The target was an acylphosphatase from Phycisphaerae.

Target sequence: MSSGKVRRSTSFHGRVQGVGFRATVQSIARMHRVSGWVRNEADGSVRCIAEGIGTDLDAFHDAILVRMDAFVTSYRSSESEASDEYRAFVIRD

Starting minibinder sequence: MSKEELIKELIEIFNKEGKELEKEIGQRVEAEPKVIVKDGEINAFFSLYLFNDKKPDKPLRHTFGFSARDLTKEEFKKELKEFIEEIRELAKQ

This is the structural model for those sequences.
């Protein structure tokens, strides 16, 4: 069962579109036990939905922030119960 | 006002808003403000942990963070208001 899993919705702000951000997130996701998606938003931000165990999600997000330090000026994240609807981590449009 | 004095005031505002949210939603809320200074840059992270009475060891974490070079009290209050409203909406689910 996935009793330890959560859903984390994160918005990244800064110079985050047009810099390979989504591809970087997907590449990082392959090295962590997370599923979900990442997408550019109309307001210039990048939205990421990820599900996994909290520690896996923390490692995933920490890797993103480390890799993209020069580009991210702020972020916001919220957790909720995992939906278990995702089988992989994909880029969305 | 110095950066240190501003950040101290923002932490006080954040902690107060966490207590008010706790009263409003009827769930235990724990506030965790964190500030990291690296290479002259200030990064501030403001987390609220929401506890389910039936699962007190597995709180849901909600965070917003800044690279806070130009952060003002007014910008912080605006972001905090939106952050709190988003959590309030999630708590209804």

All structures and effects described here were computed, and none was measured experimentally.

The first round introduced Phe45Tyr, and the predicted effect was positive. Both rings, on the binder's second strand, packed against target Tyr75. The added hydroxyl formed no new hydrogen bond, so the contacts left the gain unexplained. Tyr45 entered the baseline.

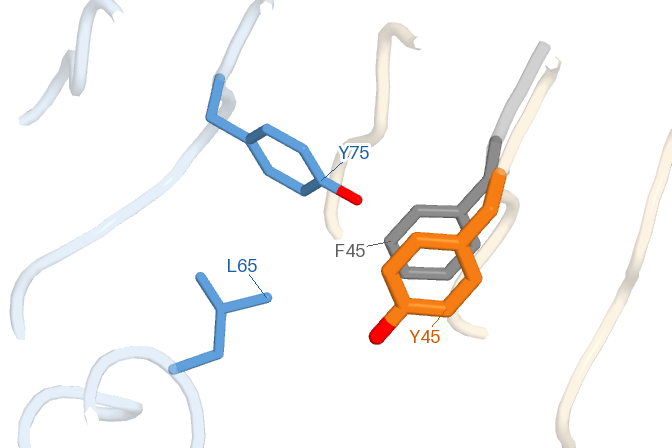
Phe45Tyr beside target Leu65 and Tyr75, with the old side chain in gray, the new one in orange and target residues in blue. Each close-up shows one of several predicted models, with close polar atoms joined by dashes; the discussion ignores those that don't recur across predictions.

Glu41Met+Glu86Gly scored level with the baseline and was not retained. On the second strand, Met41 removed a negative charge near target Asp69, while on the second helix, Gly86 gave up a salt bridge to target Arg76. Relief of repulsion may have offset the lost attraction, or neither may have mattered much.

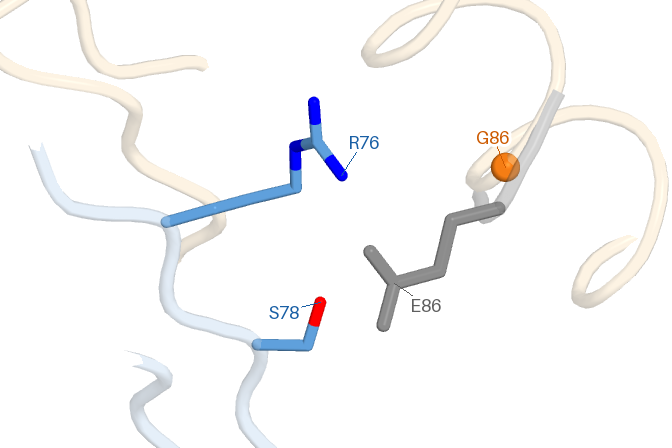
Glu86Gly with target Arg76 and Ser78.

Tyr45His was predicted to improve binding greatly and became the new baseline. Histidine preserved the packing against target Tyr75 and added a hydrogen bond to it. Its compact ring probably placed a polar nitrogen where neither phenylalanine nor tyrosine could offer a partner.

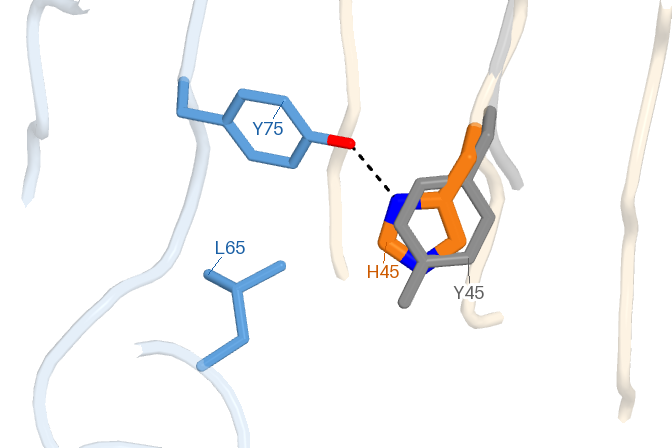
Tyr45His with target Leu65 and Tyr75.

Gly65Tyr, on the binder's third strand, was expected to hurt and was discarded. The backbone hydrogen bond to target Tyr75 survived, and the new ring packed against target Leu65, Ser74 and Tyr75. However, binder His45 lost its hold on Tyr75, and binder Lys55 lost its salt bridge to target Glu81. Glycine, lacking a side chain, may have been leaving room for the histidine.

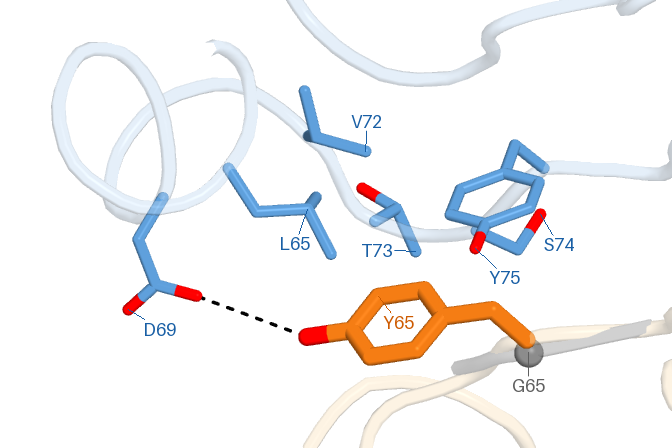
Gly65Tyr among target Leu65, Ser74, Tyr75 and nearby residues.

Arg61Gln+Phe66Val, both on the third strand, scored below the baseline and was dropped. Gln61 kept the backbone bonds to target Glu79 and removed a repulsion from target Arg8, but forfeited the salt bridge to target Asp58. Val66 only grazed target Thr73 and Ser74, whereas phenylalanine had rested against Ser74. Either loss could have contributed.

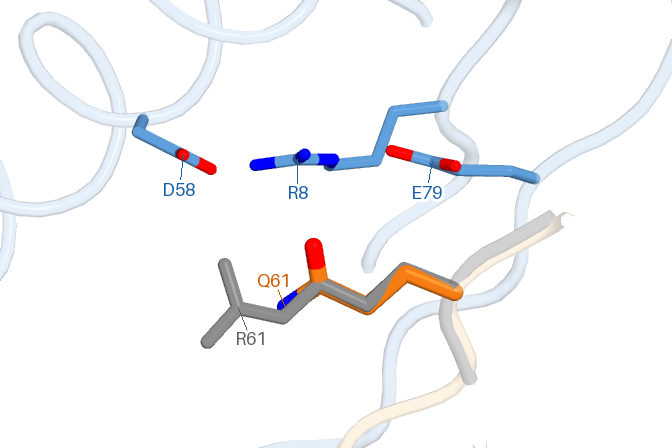
Arg61Gln with target Arg8, Asp58 and Glu79.

For Phe83Met, on the second helix, the predicted effect was strongly negative, and phenylalanine stayed. Its ring had packed against target Arg76, whereas methionine made no lasting contact, and the salt bridge from binder Glu86 also disappeared. An aromatic face suits the flat, charged end of arginine and may have held it in position for the surrounding glutamates.

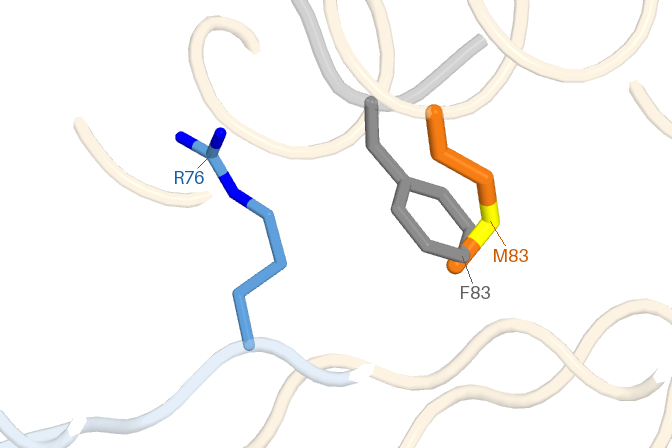
Phe83Met with target Arg76.

The next round tested Glu82Val, which was predicted to impair binding and was set aside. Valine still touched target Arg76 from the second helix but could not reproduce the glutamate's salt bridge. Nonpolar contact appeared to be a poor substitute for a complementary charge here.

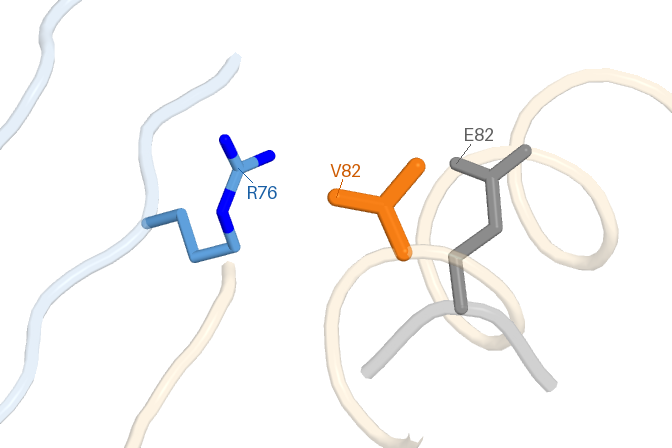
Glu82Val with target Arg76.

Thr63Ser+Glu89Lys was expected to help, and both mutations joined the baseline. On the third strand, Ser63 kept the backbone hydrogen bond to target Ser77 but lost threonine's packing on target Tyr75. A backbone bond between binder Arg61 and target Glu79 also lapsed. Position 89, on the second helix, made no stable target contact with either charge. These contacts did not account for the gain, and neither mutation could be credited alone.

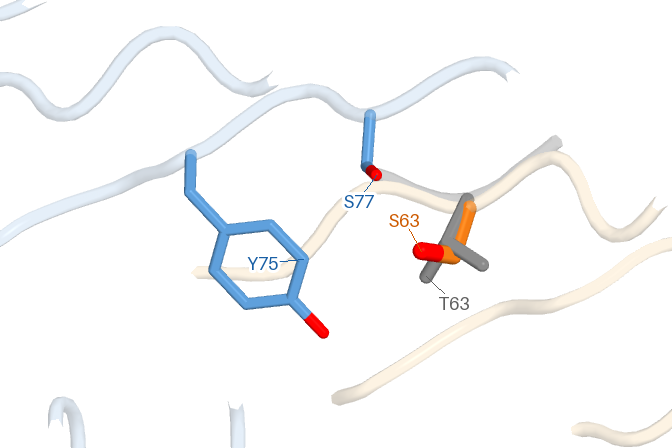
Thr63Ser with target Tyr75 and Ser77.

Gly65Asp scored far below the baseline and was rejected. Aspartate kept the backbone pairing, packed on target Tyr75 and made an additional hydrogen bond to it. Yet binder His45 again lost both its bond and its packing there, and binder Lys58 lost its bond to the backbone of target Lys5. Two very different side chains had now displaced the histidine, suggesting that this space was best left open.

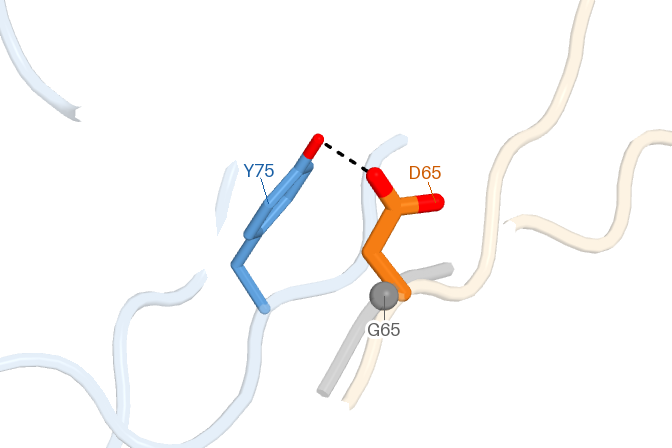
Gly65Asp with target Tyr75.

The predicted effect of His62Gln+Ser63Glu was negative, leaving the baseline unchanged. On the third strand, Gln62 still packed on target Ser78 and added a hydrogen bond to the backbone of target Glu79, while Glu63 packed against and bonded to target Tyr75. Meanwhile, binder Lys58 let go of target Lys5 and Val6. That loss, or the cost of stripping water from a glutamate, may have outweighed the new bonds.

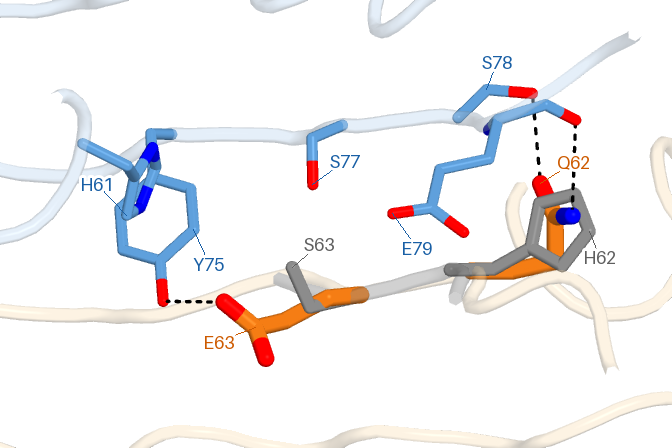
His62Gln+Ser63Glu with target Tyr75, Ser77, Ser78 and Glu79.

Arg61Met+Phe64Ile had no clear predicted effect and was not adopted. Met61 shed both the attraction to target Asp58 and the repulsion from target Arg8, and paired with the backbone of target Glu79. Ile64, also on the third strand, packed on target Arg76 as phenylalanine had. The binder shifted, gaining a salt bridge from its Lys34 to target Asp62 and packing from its Ile36 on target Leu65 and Val66. These may have compensated for the polar contacts lost by binder His45, Lys55 and Lys58.

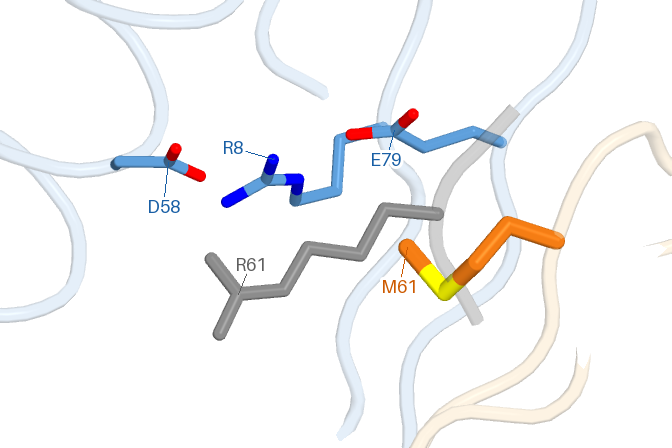
Arg61Met with target Arg8, Asp58 and Glu79.

Phe64Glu was predicted to weaken binding and was not kept. Although glutamate formed a salt bridge with target Arg76, the binder moved, breaking the His45 contacts with target Tyr75 and the Lys55 bridge to target Glu81. With three binder glutamates already around Arg76, a hydrophobic residue probably served better than another charge.

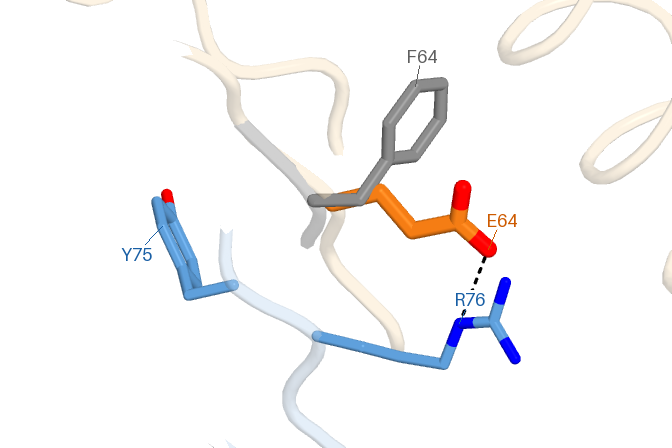
Phe64Glu with target Tyr75 and Arg76.

With Ser63Ile, predicted binding was essentially unchanged, so serine remained. Isoleucine preserved the backbone bond to target Ser77 and added packing on target Arg8 and Ser77. Binder Lys34 and Ile36 gained contacts with target Asp62 and Val66, while binder His45 and Lys55 lost theirs, in what appeared to be an even trade.

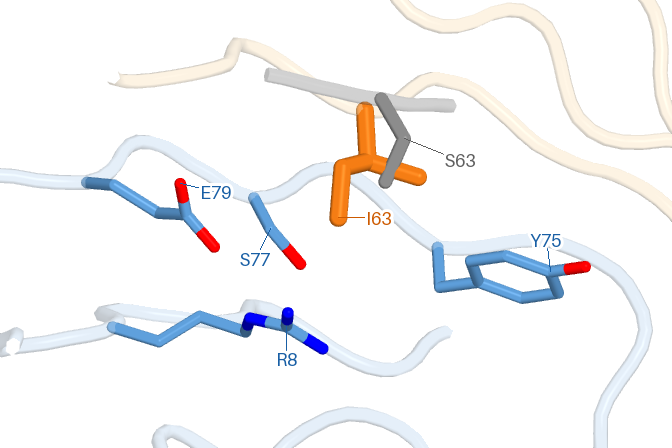
Ser63Ile with target Arg8, Tyr75, Ser77 and Glu79.

Glu86Gln+Leu90Asn, on the second helix, was expected neither to help nor to hurt and was not carried forward. Gln86 exchanged the salt bridge to target Arg76 for a marginal contact, and Asn90 lost leucine's faint touch on target Ser78. Together with the earlier glycine substitution, this suggested that the Glu86 bridge was dispensable.

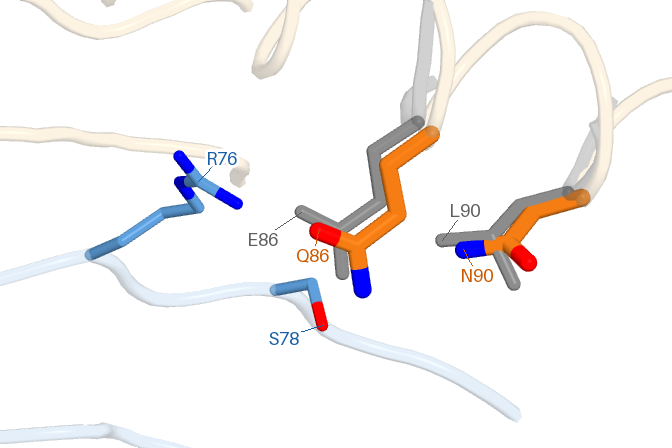
Glu86Gln+Leu90Asn with target Arg76 and Ser78.

Ser63Ala scored about the same as the baseline, which stood. The backbone bond to target Ser77 persisted, while binder His62 gained packing on target Glu79 and binder Lys58 lost it on target Val6. The serine hydroxyl thus seemed unnecessary, as might be expected of a residue engaging the target through its main chain.

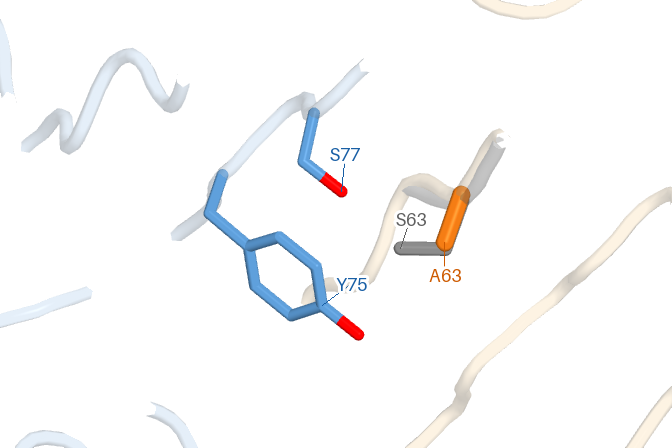
Ser63Ala with target Tyr75 and Ser77.

For Arg61Ala+His62Gln, the predicted effect was neutral, and neither mutation was retained. Ala61 lost both of arginine's charge interactions but paired with the backbone of target Glu79, and Gln62 only brushed target Ser77 and Ser78. The binder shifted, again exchanging polar contacts of His45, Lys55 and Lys58 for contacts of Lys34 and Ile36. Arginine therefore appeared replaceable, at least when the binder could settle differently.

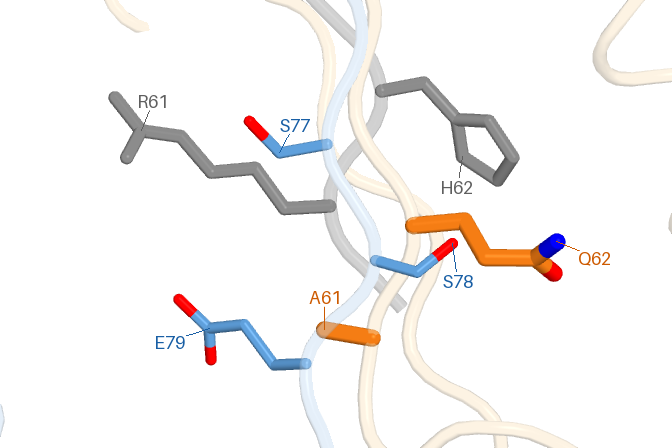
Arg61Ala+His62Gln with target Ser77, Ser78 and Glu79, the old binder superimposed on the new pose.

Glu79Asp, on the binder's second helix, made little predicted difference and was passed over. The shorter side chain scarcely reached target Arg76, so the salt bridge was lost, but binder Phe83 gained packing on that arginine. This packing and the remaining glutamates may have covered the loss.

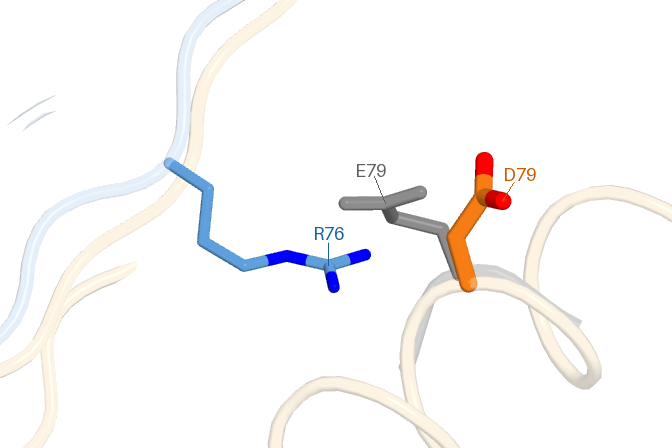
Binder Glu79Asp with target Arg76.

Phe66Trp was expected to hurt, and phenylalanine was kept. Both rings packed against target Ser74, so the contacts offered no explanation. Since the variant containing Val66 had also scored below its baseline, phenylalanine may have been a particularly good size for this site.

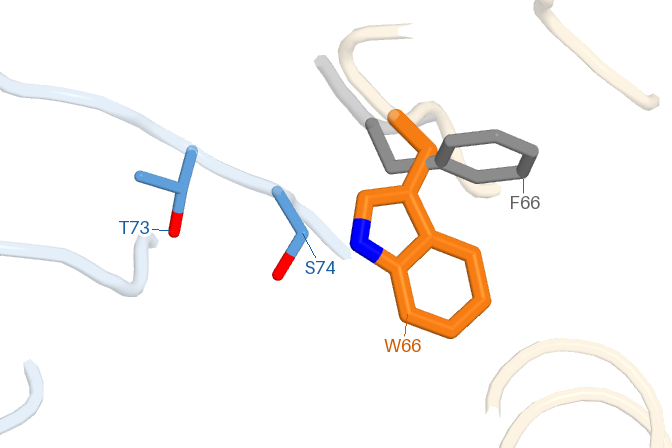
Phe66Trp with target Thr73 and Ser74.

Leu60Lys, on the third strand, was predicted to impair binding and was discarded. Lysine preserved the packing on target Glu79 and Ser80 and added a salt bridge to target Glu81, but binder Lys58 lost its contacts with target Lys5 and Val6. A further positive charge may have unsettled that neighboring loop, and an exposed salt bridge may have offered little in return.

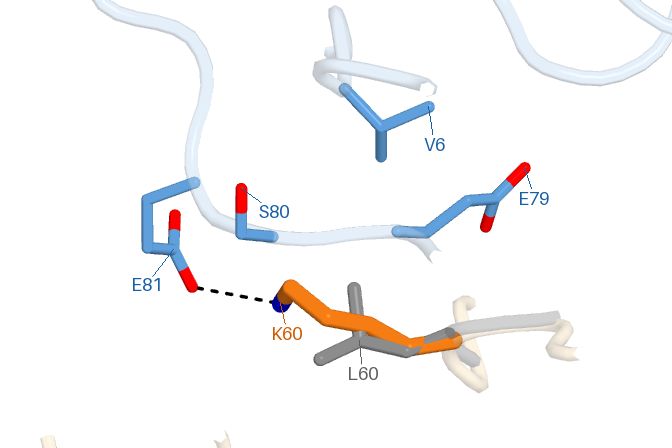
Leu60Lys with target Val6, Glu79, Ser80 and Glu81.

The best design overall carried Phe45His+Thr63Ser+Glu89Lys. It scored far above the starting minibinder, and its interface was predicted with confidence.

Final sequence: MSKEELIKELIEIFNKEGKELEKEIGQRVEAEPKVIVKDGEINAHFSLYLFNDKKPDKPLRHSFGFSARDLTKEEFKKELKEFIEEIRKLAKQ

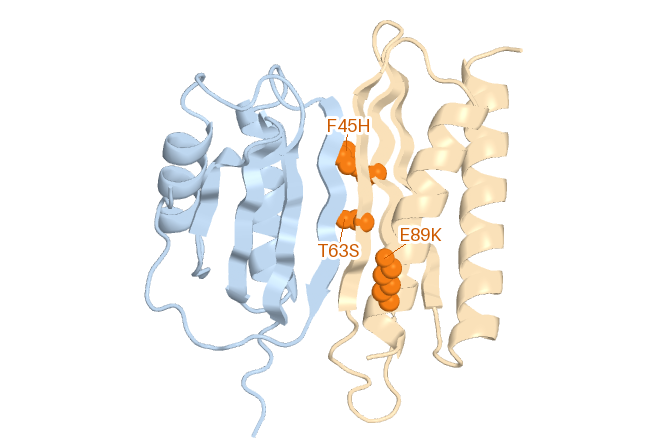
The final complex, with the target in pale blue, the binder in pale orange and the side chains that differ from the start as orange spheres.

Taken together, the predictions favored a binder strand paired with the target strand, through backbone hydrogen bonds from binder positions 63, 65 and 67 to target Ser77, Tyr75 and Thr73. At target Tyr75, they favored histidine at binder position 45, which both packed and hydrogen bonded, together with glycine at 65. Around target Arg76, they favored an aromatic ring at binder position 83, a negative charge at 82 and a hydrophobic side chain at 64. Phenylalanine at 66 and leucine at 60 were preferred over the alternatives tried, while binder Lys55 and Lys58 extended the modelled interface to target Glu81 and to target Gly4, Lys5 and Val6.

Binder positions 61, 62, 79 and 86 appeared more tolerant, and position 63 accepted serine, alanine or isoleucine. The predictions argued against placing a side chain at 65, removing the ring at 83 or the charge at 82, and introducing charges at 60 or 64. New hydrogen bonds and salt bridges were generally not favored when they came at the expense of the contacts made by binder His45 or Lys58.